The binder covers a patch of a Rhodobacterales ferredoxin where strands, helices and nearby loops present aromatic and aliphatic side chains among charged ones.

The target sequence is: MFIIITDKPGEYSSELDANVQPVESWKYIFYGKQQATFTIGEVTSEDARIKIIDAQDASCVNSVPSKFFGDFSDIEAARAEINELIHFSDIDARLEKV

The starting binder, a nanobody of 124 residues, is: QVQLVESGGGLVQAGGSLRLSCAASRRGGRIYIMAWFRQAPGKEREFVAKINLWNLFATYGDSVKGRFTISRDNAEYLVYLQMDSLKPEDTAVYYCAADHDFFAGESEEAYEYWGQGTQVTVSS

Co-folded model of the target and the binder:
Amino acid sequence: MFIIITDKPGEYSSELDANVQPVESWKYIFYGKQQATFTIGEVTSEDARIKIIDAQDASCVNSVPSKFFGDFSDIEAARAEINELIHFSDIDARLEKV
Amino acid sequence: QVQLVESGGGLVQAGGSLRLSCAASRRGGRIYIMAWFRQAPGKEREFVAKINLWNLFATYGDSVKGRFTISRDNAEYLVYLQMDSLKPEDTAVYYCAADHDFFAGESEEAYEYWGQGTQVTVSS
């Protein structure tokens, strides 16, 4: 099972637990600037959680069950969803593999 | 086209609590951000709170931090605004907003879809 984790500079970062193996990451570039990083992770336990850390207050941490970040059966489904996350505009928006 | 329906507004005494709800239609494409704005008479629309429906990260306006909580129901396109410790200054029409942009911000211009609004009145 695959999930999509997001880091947004200036707002939040995501910390994976040991039950999520990162597989690949993509920078979201909008008008030449990185807006976010998407990471596809493989979930190895249904008990996996992702910590969402407030960029303006690192003591503010939300622990969120992995199921909120998707339930993709294969990596291609996760990649397609990342494209949907940025597809709201036909402006200069692109993904760059990390 | 996405349609938003607010509910739960009403009259409440200062210090009380009220819970607003907003349901978004499942038509019109995927919504990633839902937000609450409010407008008091003679004032500009003010950002109250937003939530990313994917990762549940929530952001609040300075005037409501610590008193209001935005949350998502298990149903994907239903959000709540729990308003505690209400003050007369919170009296306004509260609007639900939504957008397809995963990264929609805190300005009203960032949101394409809006509800009709629900009145909240806080008496002293």

Numbering is sequential along each chain, not by an antibody scheme. All structures and binding effects here are computed rather than measured. In the starting model, the binder's CDR1 loop meets target E81 and L85, CDR2 lies across target I4, Y12 and F69, and CDR3 reaches target T6, Y28 and F38.

Trial 1 makes the binder mutations Y32->W, W54->Y and F102->E. Y32 hydrogen-bonds to target E81, W54 bonds to the backbone of target I4 and rests against F69, and F102 touches target T6 and L85. Predicted affinity falls steeply relative to the start. The variant cannot be placed reliably, so its contacts are unknown. A charge beside target L85 and a smaller ring at binder position 54 are both plausible costs.

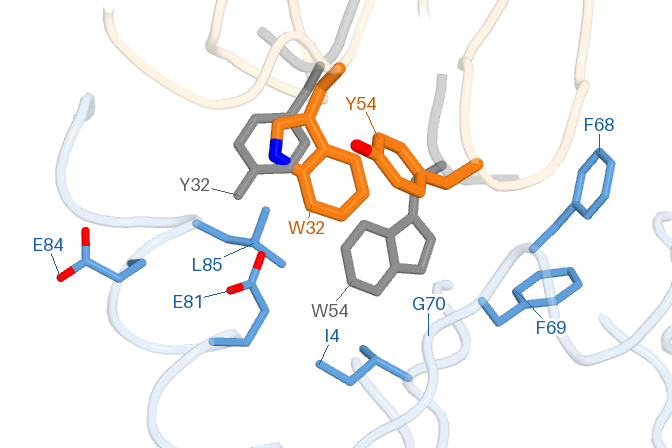
W54->Y and Y32->W near target I4, F69, E81 and L85, with old side chains gray, new ones orange and target residues blue. Here and below, any dashes link polar atoms that lie close in one sampled model; the text goes by what most predictions agree on, which may be fewer bonds.

Trial 2, again from the start, combines W54->L, F102->S and F103->W. Besides the contacts of W54 and F102, it involves those of F103 with target K8, Y28, A36 and F38. The prediction is greatly reduced binding, with no dependable structure. Leucine lacks tryptophan's hydrogen-bond donor, serine offers little nonpolar surface, and tryptophan may crowd the F103 site, but these effects cannot be separated.

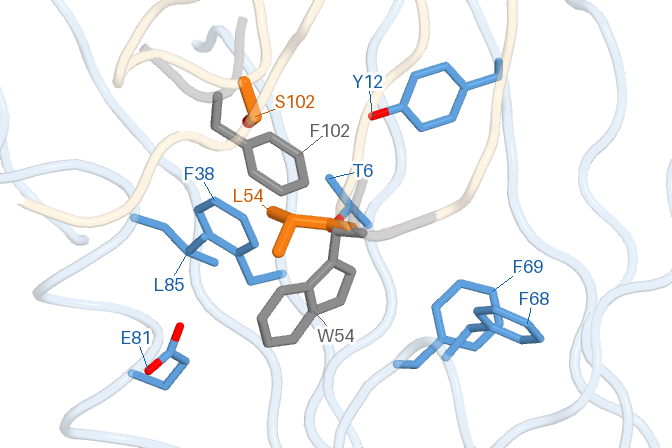
W54->L and F102->S, laid onto the earlier pose, near target T6, F38, F69 and L85.

Trial 3 introduces R30->S, F57->N and F103->Y. R30 forms a salt bridge with target E81, F57 lies against target E11, Y12, I52 and D54, and F103 sits on the strands. These changes severely impair modelled binding and leave the binder's position uncertain. Losing a charge pair and an aromatic contact could explain this, so the added tyrosine hydroxyl cannot be judged separately.

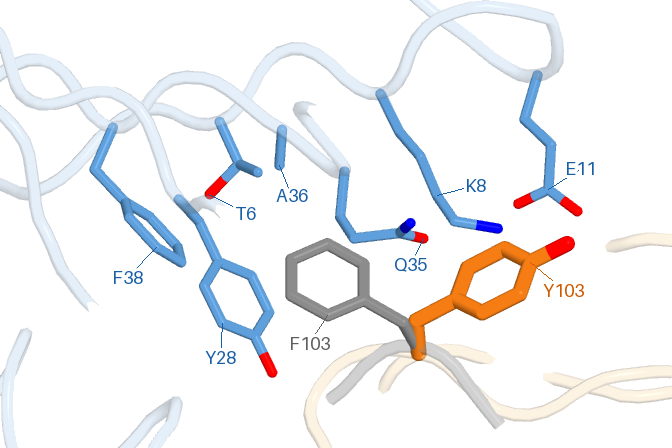
F103->Y, laid onto the earlier pose, among target K8, Y28, A36 and F38.

Trial 4 makes Y32->M, L56->G and D101->N. Y32 contacts target E81 and L85, L56 touches target V64 and F68, and D101 has no steady partner. The variant is predicted to be better able to bind, and all three mutations are carried forward.

M32 keeps the contact with target L85 without the hydrogen bond, while G56 makes no lasting contact. Binder N101 and H100 now meet target F88, F102 reaches target F38, and the F103 backbone bonds to target K8. Binder W54 loses target E81, and R72 loses target F68. A neutral amide may let CDR3 settle closer to a nonpolar surface than aspartate does, although no mutation is isolated.

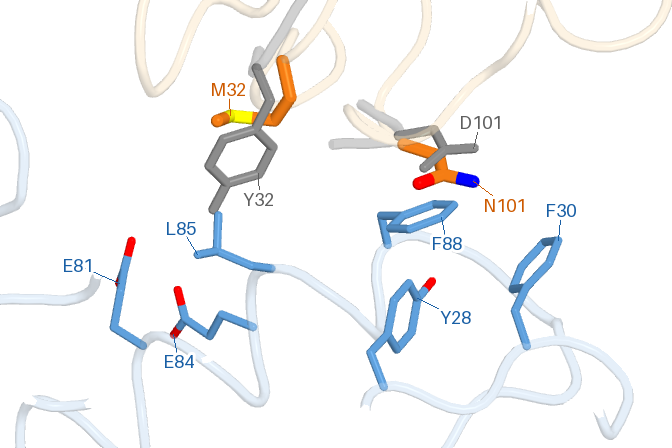
Y32->M and D101->N near target Y28, F30, E81, L85 and F88.

Trial 5 pairs F57->L with F102->V, replacing one ring beside target Y12 and I52 and another beside target T6, F38 and L85. This binder is expected to grip far worse than the best design so far. No trustworthy pose emerges. Both replacements are hydrophobic, which suggests that size or shape also matters at one or both sites.

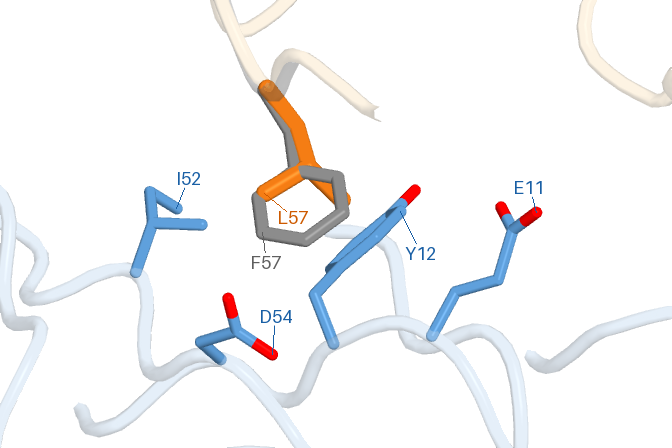
F57->L, laid onto the earlier pose, beside target E11, Y12, I52 and D54.

Trial 6 tests G105->P, at a CDR3 glycine with no steady target contact. The variant is predicted to be on par with the best design so far and is not kept. Proline finds no partner either, and binder N101 loses target F88. The loop apparently tolerates a stiffer backbone without gaining from it here.

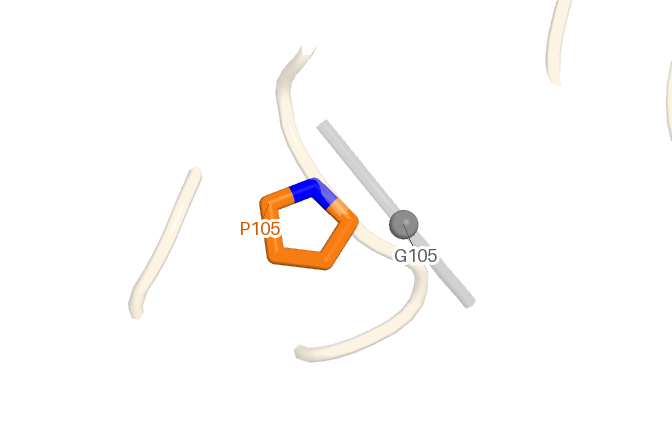
G105->P, with no target residue close enough to be drawn.

Trial 7 tests N55->F. The asparagine hydrogen-bonds to target Y12 and nestles among Y12, I52 and F69. Computed affinity drops sharply, and the complex is no longer well defined. The loss belongs to this one mutation: despite its hydrophobic neighbours, the site probably needs a small polar group, and phenylalanine adds bulk while removing the bond.

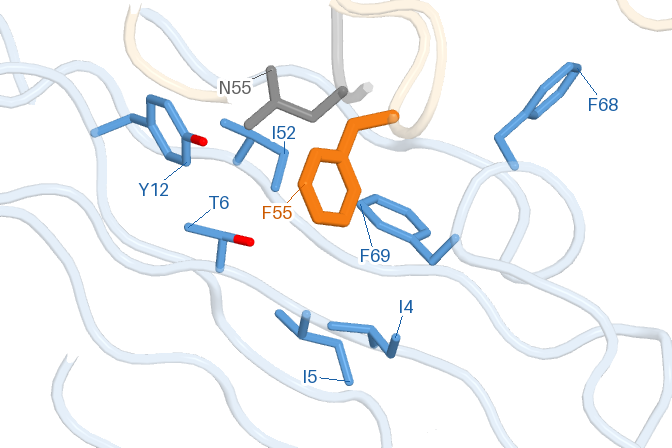
N55->F near target I4, Y12, I52 and F69.

Trial 8 combines N55->M, at the partner of target Y12, with F103->I, at the ring contacting target K8, Y28, A36 and F38. The prediction is much weaker binding, without a reliable pose. Methionine is flexible but cannot replace the amide's hydrogen bond, which fits trial 7. Losing the flat ring at position 103 may add to the cost.

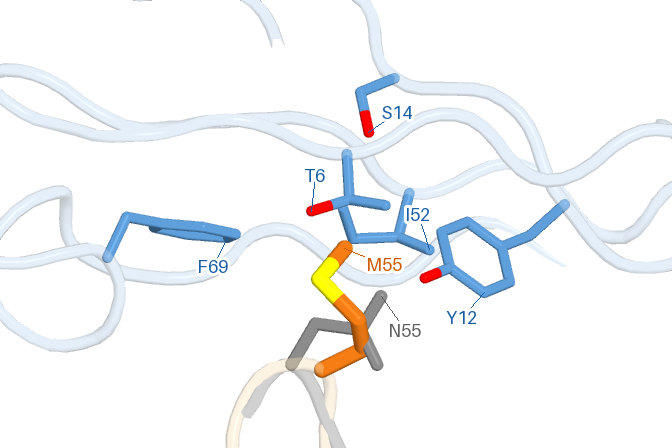
N55->M near target T6, Y12, I52 and F69.

Trial 9 makes F57->V and F102->L, where the old rings touch target Y12 and I52, and target F38 and L85, respectively. Swapped into the best design so far, the pair badly impairs predicted binding. The new contacts cannot be read. Trials 3 and 5 also remove the F57 ring, making it a common suspect, though it is never changed alone.

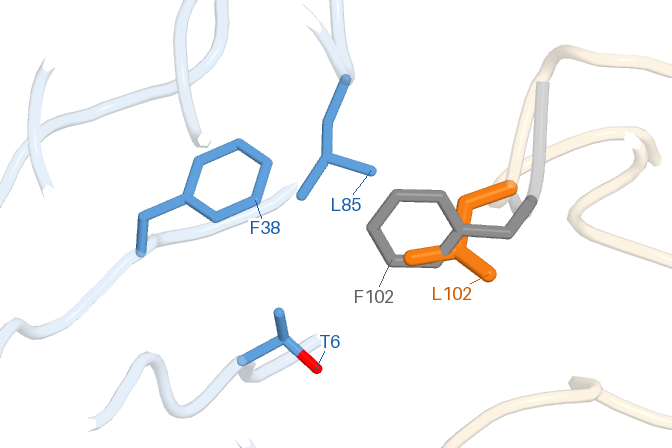
F102->L, laid onto the earlier pose, beside target T6, F38 and L85.

Trial 10 joins G105->P to E112->K, at two CDR3 positions lacking steady target contacts. The model finds this binder better able to bind, and both mutations are kept.

P105 now rests on target Y31, K112 grazes target D90, and F103 gains target F30. Binder K50 is no longer close to the like charge of target K8, although N101 loses target F88 and F103 loses its backbone bond. Since proline alone changes little, the comparison with trial 6 points to the charge reversal, by itself or together with proline. Lysine plausibly suits the neighbourhood of acidic D90 better than glutamate does.

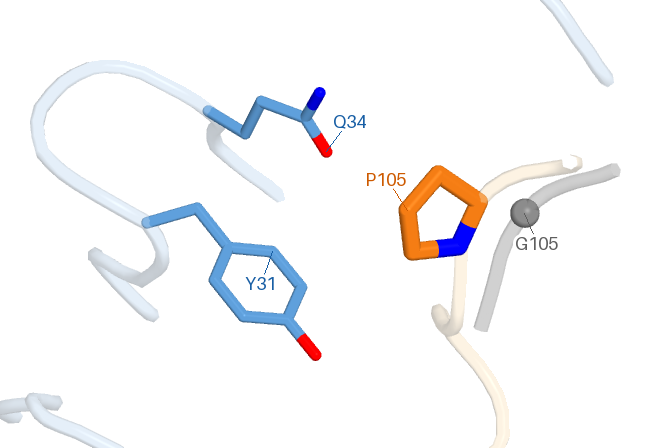
G105->P beside target Y31 and Q34.

Trial 11 introduces W54->K, N55->F and F103->V. W54 and N55 hydrogen-bond to target I4 and Y12, respectively, while F103 touches target T6, K8, Y28, F30, A36 and F38. The modelled grip is far worse, and no clear pose is found. N55->F is already costly alone, so this result says little about the two lost rings.

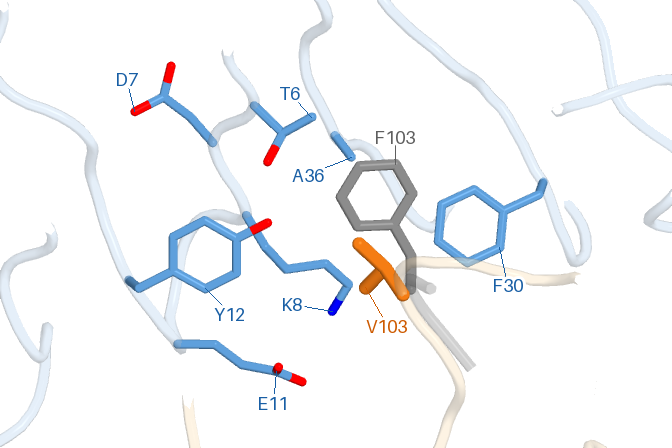
F103->V, laid onto the earlier pose, near target T6, K8, F30 and A36.

Trial 12 makes R30->K, F103->L and P105->A. R30 pairs with target E81 and touches F88, F103 occupies its site on the strands, and P105 meets target Y31. The variant is predicted to be a poorer binder and is set aside.

K30 preserves the salt bridge but not the F88 contact. L103 gains target Q35 and a backbone bond to K8 but loses T6, F30 and F38, and A105 leaves target Y31. Binder N52 also loses a hydrogen bond to target Y12, and K50 again approaches target K8. Thinner coverage of the target's aromatic residues is a likely contributor.

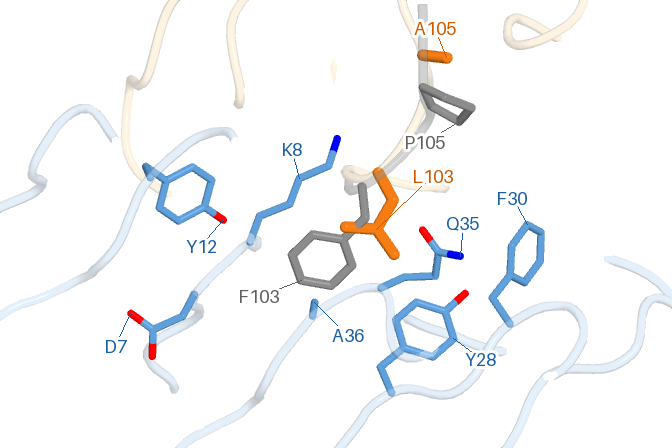
F103->L and P105->A with target K8, Y28, F30, Q35 and A36.

Trial 13 combines R30->F, F102->G and A110->V. R30 bridges to target E81, F102 covers target T6, F38 and L85, and A110 only brushes target Y31. Predicted affinity falls a long way, leaving the geometry unresolved. Phenylalanine cannot form the salt bridge, and glycine removes a side chain while loosening the loop; either could be responsible.

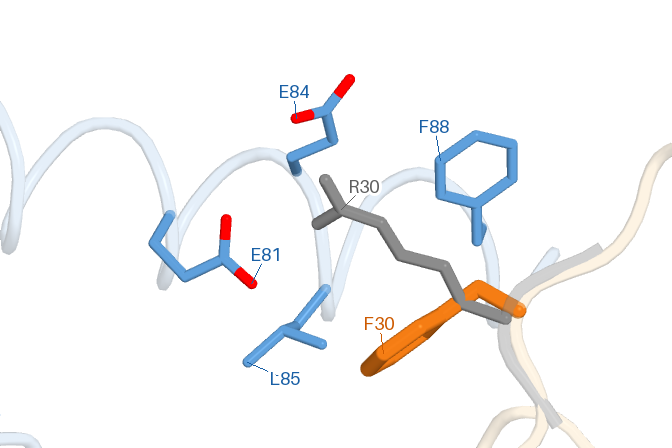
R30->F, laid onto the earlier pose, near target E81, E84, L85 and F88.

Trial 14 tests F102->I alone, replacing the ring against target T6, F38 and L85. The prediction is enhanced binding, and the mutation is carried forward. Isoleucine makes only glancing contact with F38 and L85, so the contacts do not explain the gain. The result does indicate that this position need not be aromatic.

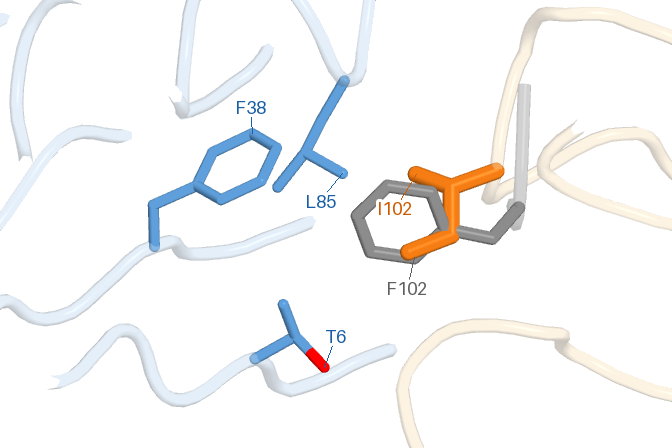
F102->I beside target T6, F38 and L85.

Trial 15 restores starting residues through M32->Y, N101->D and K112->E. M32 contacts target L85, N101 lies loosely near target Y28, F30 and L85, and K112 skims target F88 and D90. Together the changes impair computed binding and are not kept.

Y32 regains its bond to target E81, D101 touches target H87, and E112 has no steady partner. Binder I102 gains packing and a backbone bond with target L85, and F103 reaches target I86, but H100 loses target F88. New contacts thus need not mean a better design. The two added negative charges may outweigh them near this partly nonpolar, partly acidic surface.

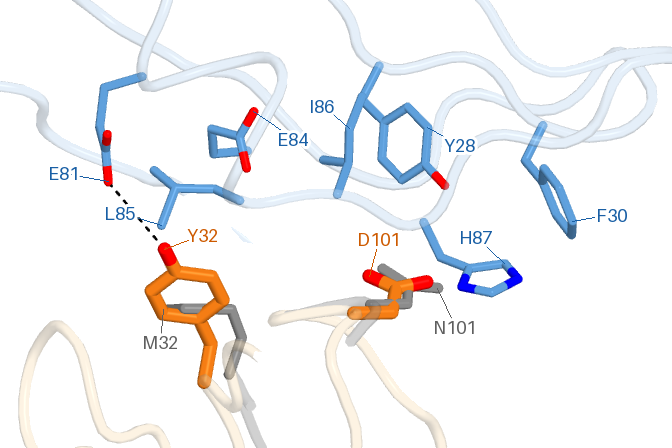
N101->D and M32->Y near target F30, E81, E84, L85 and H87.

Trial 16 makes I102->L, A110->R and K112->R. The old residues all make light contacts: I102 with target F38 and L85, A110 with target Y31, and K112 with target F88 and D90. The variant is expected to be better able to bind, and all three mutations are kept.

L102 settles against target L85 and R110 against target Y31, while R112 just reaches target F88. Binder N101 now hydrogen-bonds to target Y31 and touches F88. Leucine's shape may fit the helix better, and arginine's long side chain can lie along a tyrosine ring, but the credit cannot be divided.

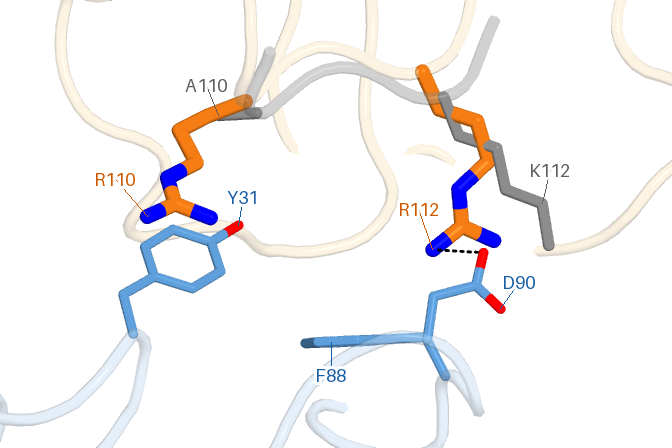
K112->R and A110->R near target Y31, F88 and D90.

This design is the best overall, with a confidently modelled interface and predicted binding far better than the start's. It carries Y32->M, L56->G, D101->N, F102->L, G105->P, A110->R and E112->R.

Its sequence is: QVQLVESGGGLVQAGGSLRLSCAASRRGGRIMIMAWFRQAPGKEREFVAKINLWNGFATYGDSVKGRFTISRDNAEYLVYLQMDSLKPEDTAVYYCAADHNLFAPESEERYRYWGQGTQVTVSS

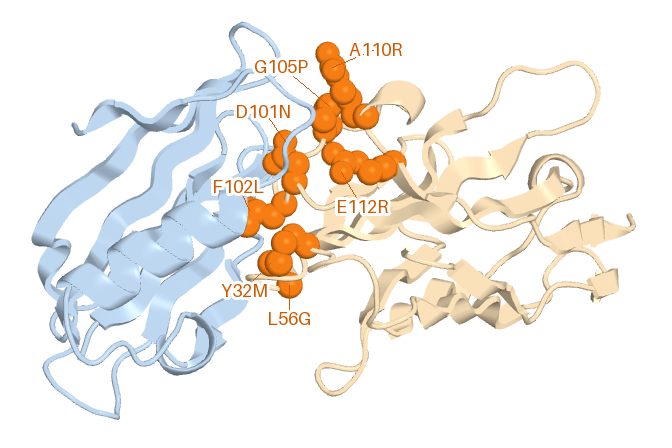
The whole final complex, with the target pale blue, the binder pale orange and side chains that differ from the start as orange spheres.

The predictions favor a binder that keeps its aromatic core: W54 against target I4 and F69, F57 against target Y12 and I52, and F103 among target Y28, F30 and F38. Support for these rings comes from contacts and combined mutations, whereas the case for a small hydrogen-bonding residue at position 55, facing target Y12, also rests on a single mutation. Binder N52 bonds to the same tyrosine, and R30 and K50 form salt bridges with target E81 and E11, respectively.

Around that core, the predictions favor nonpolar side chains such as M32 and L102 against target L85, H100 and a neutral N101 beside target F88, P105 and R110 on target Y31, and a positive charge at position 112. They argue against bulk at position 55, replacing the core rings, tiny or polar residues at 102, and acidic residues at 101 and 112.